# Editing a minibinder against KdsC

The target is 3-deoxy-D-manno-octulosonate 8-phosphate phosphatase KdsC from Bacteroidota.

Target sequence: MAEYKEKLNSINTFIFDFDGVLSDGKVWVGANGDQIRNTNVKDGYAIQYALKQGYNVCVISGGYSEGMKKRYEIFEGMDVFLKISDKVETYKQYLEMKNIEARQVLFMGDDIPDYDVMKLAGVKACPNDAAIEIQQIADYISIFKGGEGCVRDVIEHTLRLHGKWFLNGAVIW

Starting binder, 74 residues: MKFDDDDDDAIIFFFTIRDDDGDLYKVEVYSLEAIRFLAKWLRQNPSPSKKSLIKALEKDPEKFKAFLRKLEEQ

Co-folded model of the target and the binder:
């Protein structure tokens, strides 16, 4: 039996990096310097559903664009940190603010800037295309790449384990 | 390049709180100092009223610029 499934029993909080996790990591840069990122609608469903089921869902990103802000403003109840230079400090402040224990957190990151903060979480997850160093510390490596459903994967898997996936009202978004 | 690091109007942080009436609010803050303040304050005030939260943030409105928006829960 995979040890990470036992750790999932305590999870009530999902924290995600944006670039390379909620997106595929590519950024289109326009002539005026605008940065355009993609997102995955399957992840969007999973996020809103987890929020409805009482889970915390949080993004911690060092990046910023108006599109990122607007993308996550539509998710009522979602917690979002953009333009963050110190992910470890932000993570600790978030847990303190929400009275969350580290063992209750699944953190999904994909690259070296996530290394230190991921080690503080109860469950460390990454997409299939994460940096080698991130994969080596991960408790779970999704079969999906960044931006291709890895976020949906861990949310759905966790909620199924808790018996909270696909309850009455699930077809209403 | 320091992209948007000096912009006072840039959104750094959204989060939610539940007040003492059980109502859920989206809070937007624009500095790490506001985040640190709120983390400490909310531990001391785990179910704040909307009024008390606004009053706490008003002590330094440029530094702790924040907006609250009530969320619908069903």
């Amino acid at each position: 039996m995979a040890e990470y499934k036992e750790k999932l029993n305590s999870i009530n909080t999902f924290i995600f990096d944006f670039d390379g996790v909620l997106s595929d990591g590519k950024v289109w840069v326009g002539a005026n310097g605008d940065q355009i990122r993609n997102t995955n609608v399957k992840d969007g469903y999973a996020i809103q559903y987890a929020l409805k089921q009482g889970y915390n869902v949080c993004v911690i990103s060092g990046g910023y664009s108006e599109g990122m802000k607007k993308r996550y403003e539509i998710f009522e109840g979602m917690d979002v940190f953009l333009k963050i230079s110190d992910k470890v400090e932000t993570y600790k402040q978030y847990l303190e603010m929400k009275n969350i224990e580290a063992r209750q957190v699944l953190f999904m990151g994909d690259d070296i800037p996530d290394y230190d903060v991921m080690k503080l979480a109860g469950v460390k997850a990454c997409p299939n295309d994460a940096a080698i160093e991130i994969q080596q510390i991960a408790d779970y490596i999704s079969i999906f790449k960044g931006g291709e459903g890895c976020v949906r994967d861990v949310i759905e898997h966790t909620l199924r384990l808790h018996g909270k996936w696909f309850l009455n009202g699930a077809v209403i978004w | 390049m320091k992209f948007d690091d000096d912009d006072d109007d840039a959104i750094i942080f959204f989060f939610t709180i539940r007040d003492d009436d059980g109502d859920l609010y989206k809070v937007e803050v624009y500095s790490l100092e506001a985040i640190r303040f709120l983390a400490k304050w909310l531990r001391q005030n785990p179910s704040p009223s909307k009024k008390s939260l606004i009053k706490a943030l008003e002590k330094d409105p440029e530094k702790f610029k924040a907006f609250l928006r009530k969320l619908e829960e069903q």

All structures and outcomes here are model predictions, and none has been tested by experiment.

1. I35M in the binder leaves predicted binding as it is. On the binder's first helix, I35 rests against target F81. The longer methionine keeps that contact and also reaches target T90 and Q93, but the extra reach brings no benefit. The starting design remains the incumbent, the best design so far.

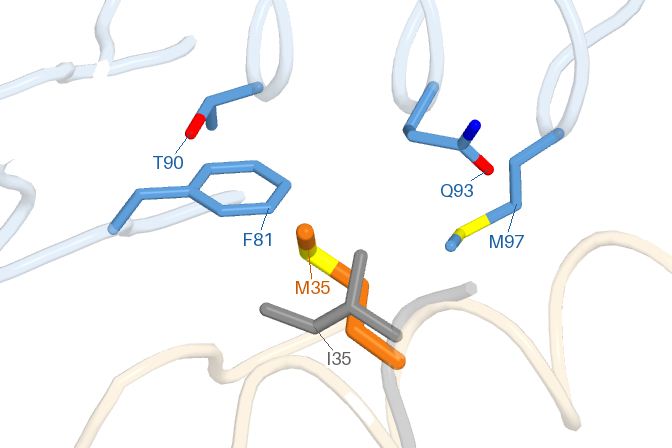
I35M near target F81, T90, Q93 and M97, with the old side chain gray, the new one orange and target residues blue. Dashes in these pictures mark polar contacts in a single prediction; the text counts only contacts that most of the models share.

2. Swap in I11D+F13V and the binder is predicted to bind much like the incumbent. Loop residue I11 only grazes target L82 and K83, while D11 lies against I84. On the binder's first strand, F13 contacts target F81 and M97, and the smaller valine keeps only F81. The edits may each be harmless or may offset one another, and neither is kept.

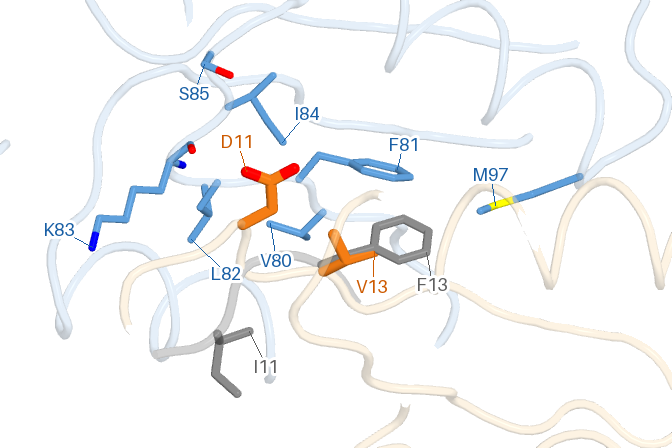
I11D+F13V near target F81, L82, K83, I84 and M97.

3. Q44N makes this binder stick about as tightly as before in the model. Neither amide at this position on the first helix makes lasting contact with the target, so shortening the side chain probably has little to disturb. The incumbent stays.

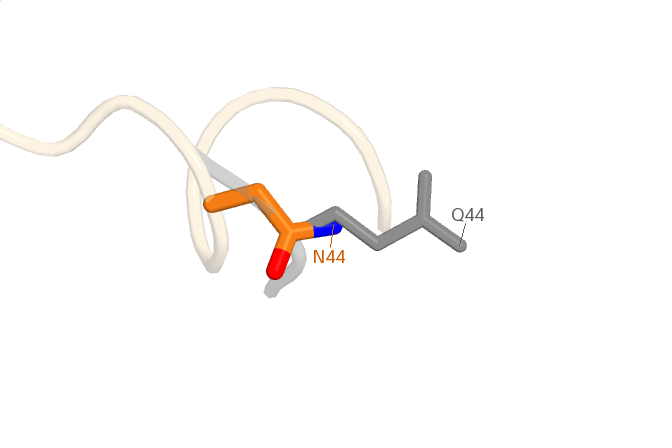
Q44N, with no target residue close enough to be drawn.

4. In the D7N variant, the predicted hold on the target is essentially unchanged. Loop residue D7 brushes target K83. The neutral asparagine hydrogen-bonds to that lysine through its backbone, and binder A39 picks up a contact with target E96. These additions yield no clear gain, and the edit is dropped.

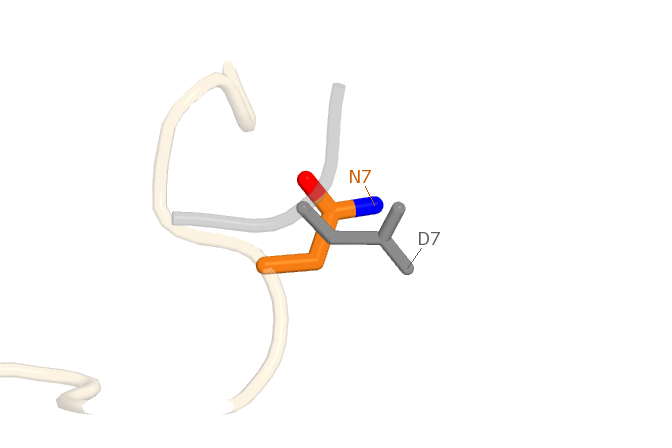
D7N, with no target residue near enough to appear.

5. If F13P+R43K is applied, predicted binding stays about flat. In the incumbent, F13 contacts target F81 and M97, and R43 on the first helix leans on target E96. Proline lacks the backbone NH used in strand pairing, while lysine keeps arginine's charge. The model cannot place this variant reliably, so the tie is weak evidence that either edit is tolerated. The incumbent stays.

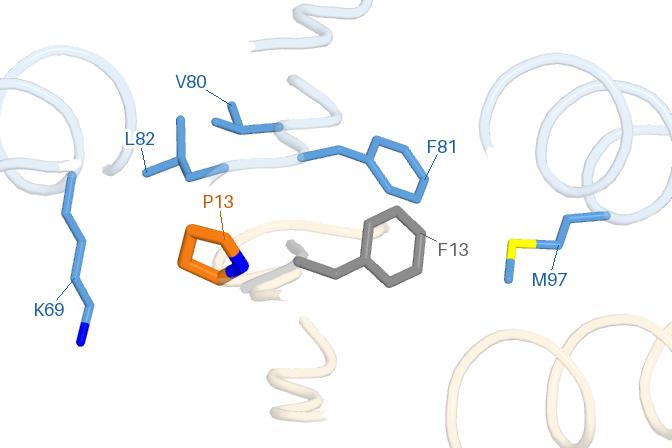
F13P near target V80, F81, L82 and M97.

6. I35L leaves the binder's predicted affinity about where it was. Leucine preserves the isoleucine's contact with target F81 and adds Q93 and M97. Together with I35M, this suggests that several medium-sized hydrophobic side chains serve equally well beside the F81 ring. I35 is retained.

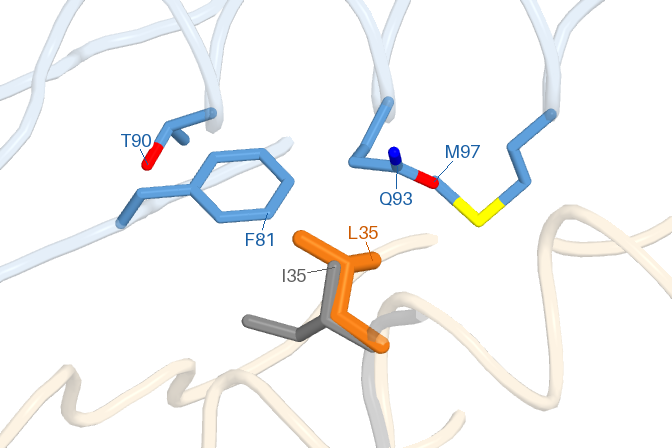
I35L near target F81, T90, Q93 and M97.

7. With R43G swapped in, the binder is expected to bind much as the incumbent does. Arginine lies against target E96, whereas glycine only skims E96 and M97. In this design, then, the arginine side chain seems to contribute little. The edit is not carried forward.

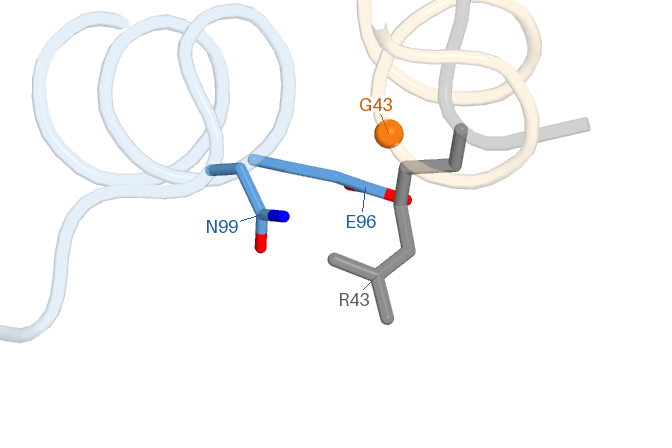
R43G near target E96 and N99.

8. Put simply, A10L lets the binder stick just as before, by prediction. Alanine and leucine at this loop position both touch target K83. The larger side chain finds no new partner, which may be why its bulk adds nothing. The starting design is still the incumbent.

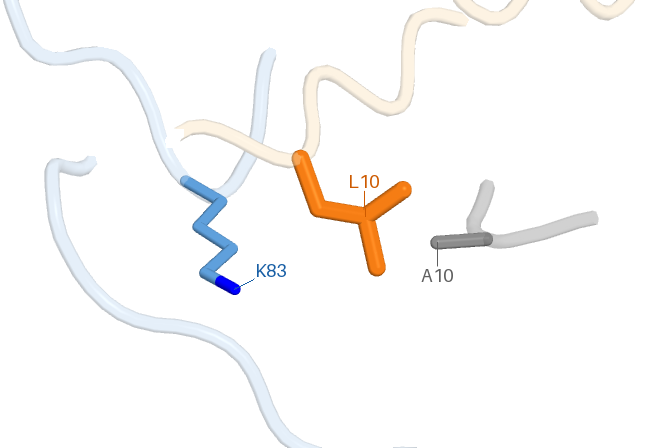
A10L near target K83, with the old binder laid onto the new pose.

9. In the I11P+L32K variant, the predicted hold is far stronger. At loop position 11, a light touch on target L82 and K83 extends to I84. On the first helix, L32 grazes target E89, while K32 has no stable partner. The pose shifts: binder D8 forms a backbone hydrogen bond to target K83, I12 settles against K83, and F13 meets target D79. Proline may stiffen the loop leading into the first strand, and lysine may suit an exposed site better than leucine, but neither edit is tested alone. This variant becomes the incumbent.

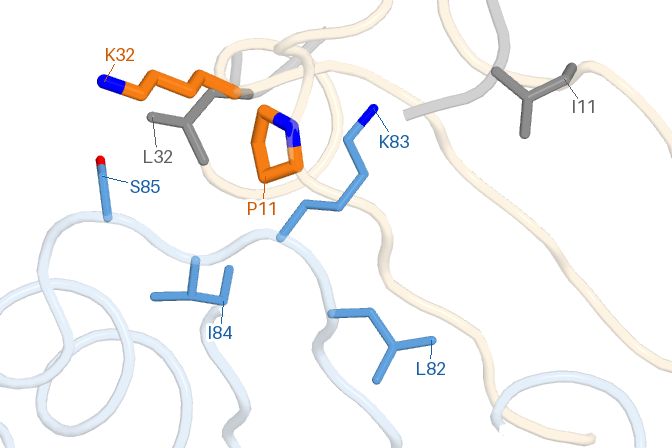
I11P+L32K near target L82, K83, I84 and S85, with the old binder laid onto the new pose.

10. If T16H+K70Q is applied, predicted binding goes down. In the incumbent, first-strand T16 sits loosely by the target loop from F75 to M78. Histidine presses against G77 and M78 and hydrogen-bonds to their backbone, with further bonds to target D79 and K98. Binder position 70, on the third strand, has no lasting target contact either way. As the pose shifts, binder F13 trades target D79 and M97 for I84, F15 gains D79 and M97, and F14 loses L82. The new bonds may come at the expense of the strand's fit, though K70Q could also contribute. Both edits are dropped.

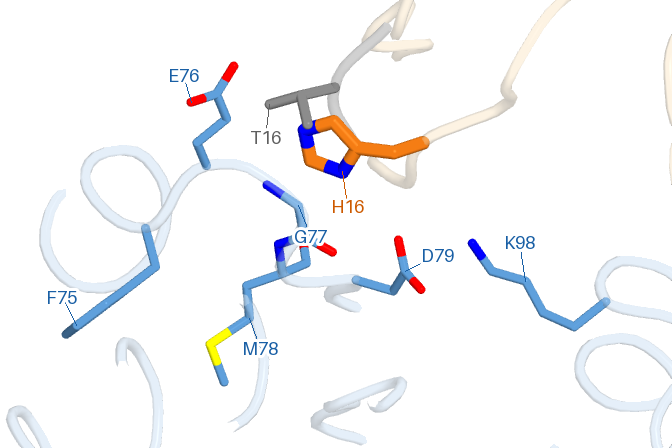
T16H near target F75, E76, G77, M78, D79 and K98.

11. A39F in the binder greatly weakens predicted binding. A39, on the first helix, sits against target Q93 and M97. With phenylalanine there, the model finds no dependable pose, so the new contacts are unknown. A plausible reading is that the ring is too large for a place where the two helices approach closely. The incumbent stays.

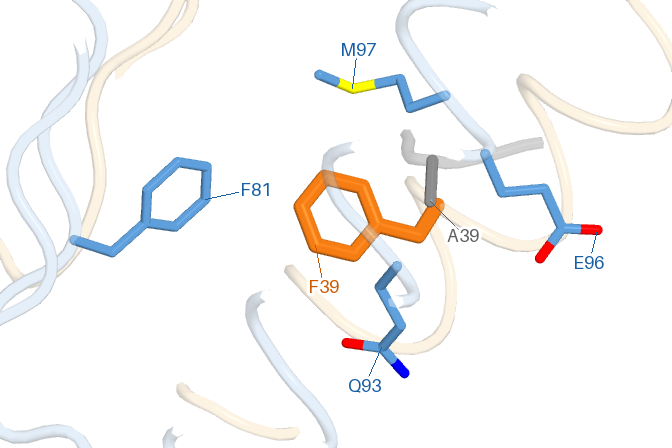
A39F near target F81, Q93, E96 and M97.

12. Swap in K26E and the binder ends up far stronger in the prediction. On the second strand, K26 lies against target E73. Glutamate keeps the contact but puts like charges together, which would ordinarily be unfavorable. Elsewhere, binder E28 now rests on target K69, and binder R69 comes near that same positive lysine. The gain belongs to this single edit, yet the contacts do not readily explain it; a rearrangement of neighboring charged side chains is one possibility. K26E joins I11P+L32K in the new incumbent.

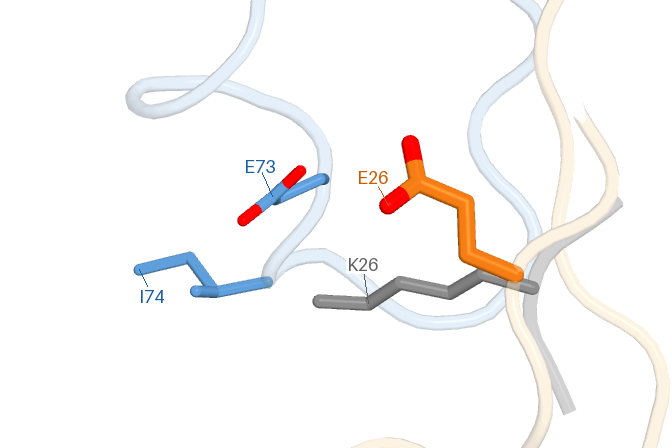
K26E near target E73 and I74.

13. I12V+F14I makes the binder stick far less tightly in the model. These first-strand residues keep their backbone hydrogen bonds to target L82 and V80, respectively, but lose side-chain contacts. V12 still touches target Y64 and K83 but no longer rests on L82. F14 spans target K69, E73, V80 and L82, whereas I14 reaches only K69. The pose shifts, and although binder F13 and F15 find new partners, T16 loses its hydrogen bond to target G77 and R18 its salt bridge to target E76. Strand pairing appears to need the support of large hydrophobic side chains, though the two edits cannot be separated. Neither is kept.

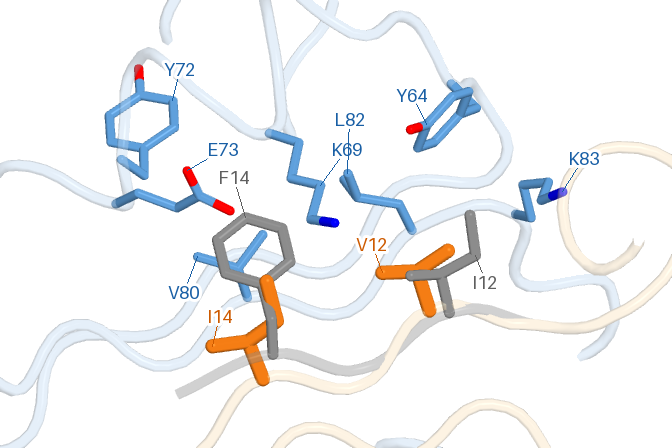
I12V+F14I near target Y64, K69, E73, V80, L82 and K83.

14. In the Y30F+L71G variant, the predicted hold is much weaker. Both positions lie in binder loops, where Y30 grazes target K69 and L71 grazes target E73. Neither replacement keeps a steady contact, and binder E28 no longer rests on K69. These losses look small for so large an effect. Removing the tyrosine hydroxyl or the leucine side chain might unsettle the binder's own structure, but that is conjecture. The incumbent stays.

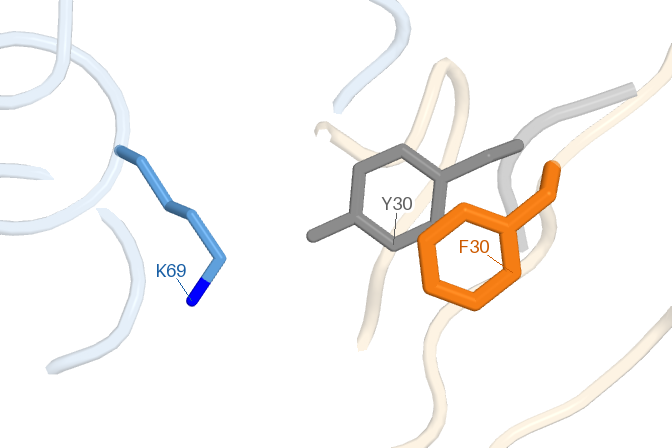
Y30F near target K69.

15. With E26L+R43K applied, predicted binding drops. Leucine still touches target E73 and removes the pairing of like charges. R43 in this incumbent hydrogen-bonds to target N99 and the backbone of E96; lysine stays against both residues but makes neither bond. Nearer the N-terminus, binder A10, P11 and F13 gain contacts while I12 loses target Y64. The lost arginine bonds could matter here even though R43G was neutral in the starting design, but so could giving up E26. Both edits are dropped.

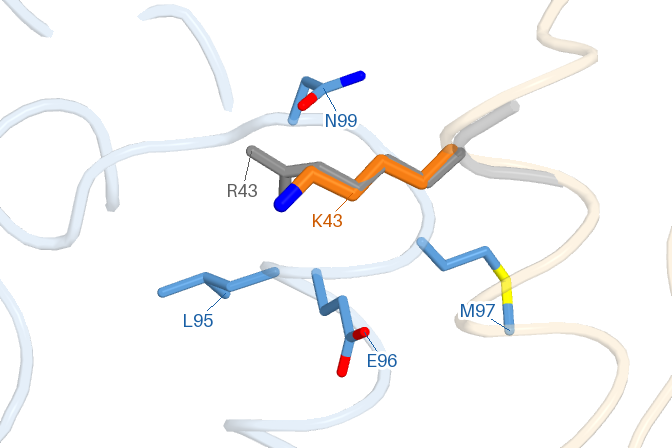
R43K near target L95, E96, M97 and N99.

16. A39G in the binder sharply weakens predicted binding. Alanine's methyl group sits against target Q93 and M97, while glycine is left with a faint touch on M97. Glycine also tends to destabilize helices. Since phenylalanine fares badly too, this site seems to call for a side chain that is present but small. A39 is retained.

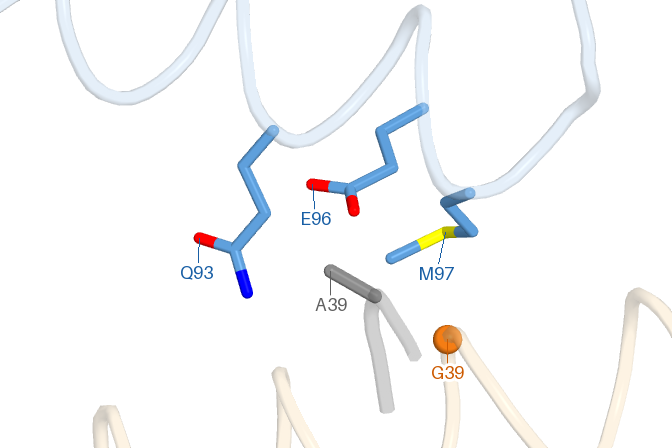
A39G near target Q93, E96 and M97.

The best design overall is the trial 12 variant, carrying I11P+K26E+L32K. It is predicted to bind far better than the start, and its interface is modelled with confidence.

Final sequence: MKFDDDDDDAPIFFFTIRDDDGDLYEVEVYSKEAIRFLAKWLRQNPSPSKKSLIKALEKDPEKFKAFLRKLEEQ

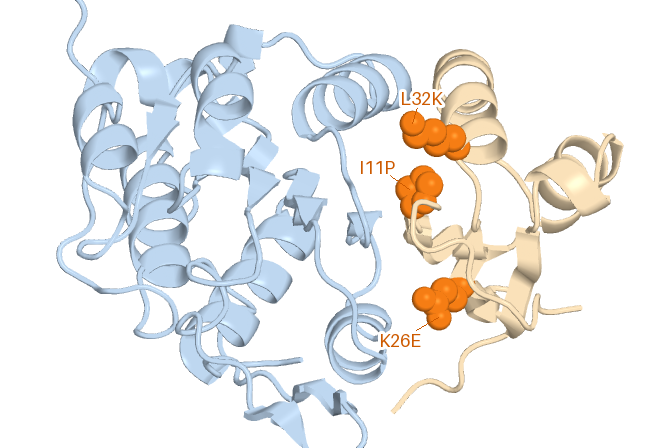
The whole final complex, with the target pale blue, the binder pale orange and side chains that differ from the start as orange spheres.

For this target, the predictions favor a binder strand paired with the target's D79–L82 strand. Binder I12 and F14 make the backbone hydrogen bonds, and their bulky hydrophobic side chains cover target Y64, K69, E73, V80, L82 and K83. Shrinking both together is costly. F13 lies on target D79, F81 and M97 and may be more forgiving. Farther along, T16 bonds to the backbone of target G77, and R18 pairs with target E76.

On the binder's first helix, the predictions favor alanine at 39, facing target Q93 and M97, and warn against both glycine and a large ring. Position 35 accepts isoleucine, leucine or methionine beside target F81 in the starting design, and L42 adds hydrophobic contact with M97. Arginine is the safer choice at 43, where it can bond to target E96 and N99.

Around the edges, the predictions favor P11 and K32 as a pair, and glutamate over lysine at 26 despite nearby target E73. In the final model, binder E28 forms a salt bridge with target K69, and binder R69 forms one with target E73. Avoid changing Y30 and L71 together, slight as their contacts look, and do not choose an edit merely because it adds contacts or removes a like-charge pair.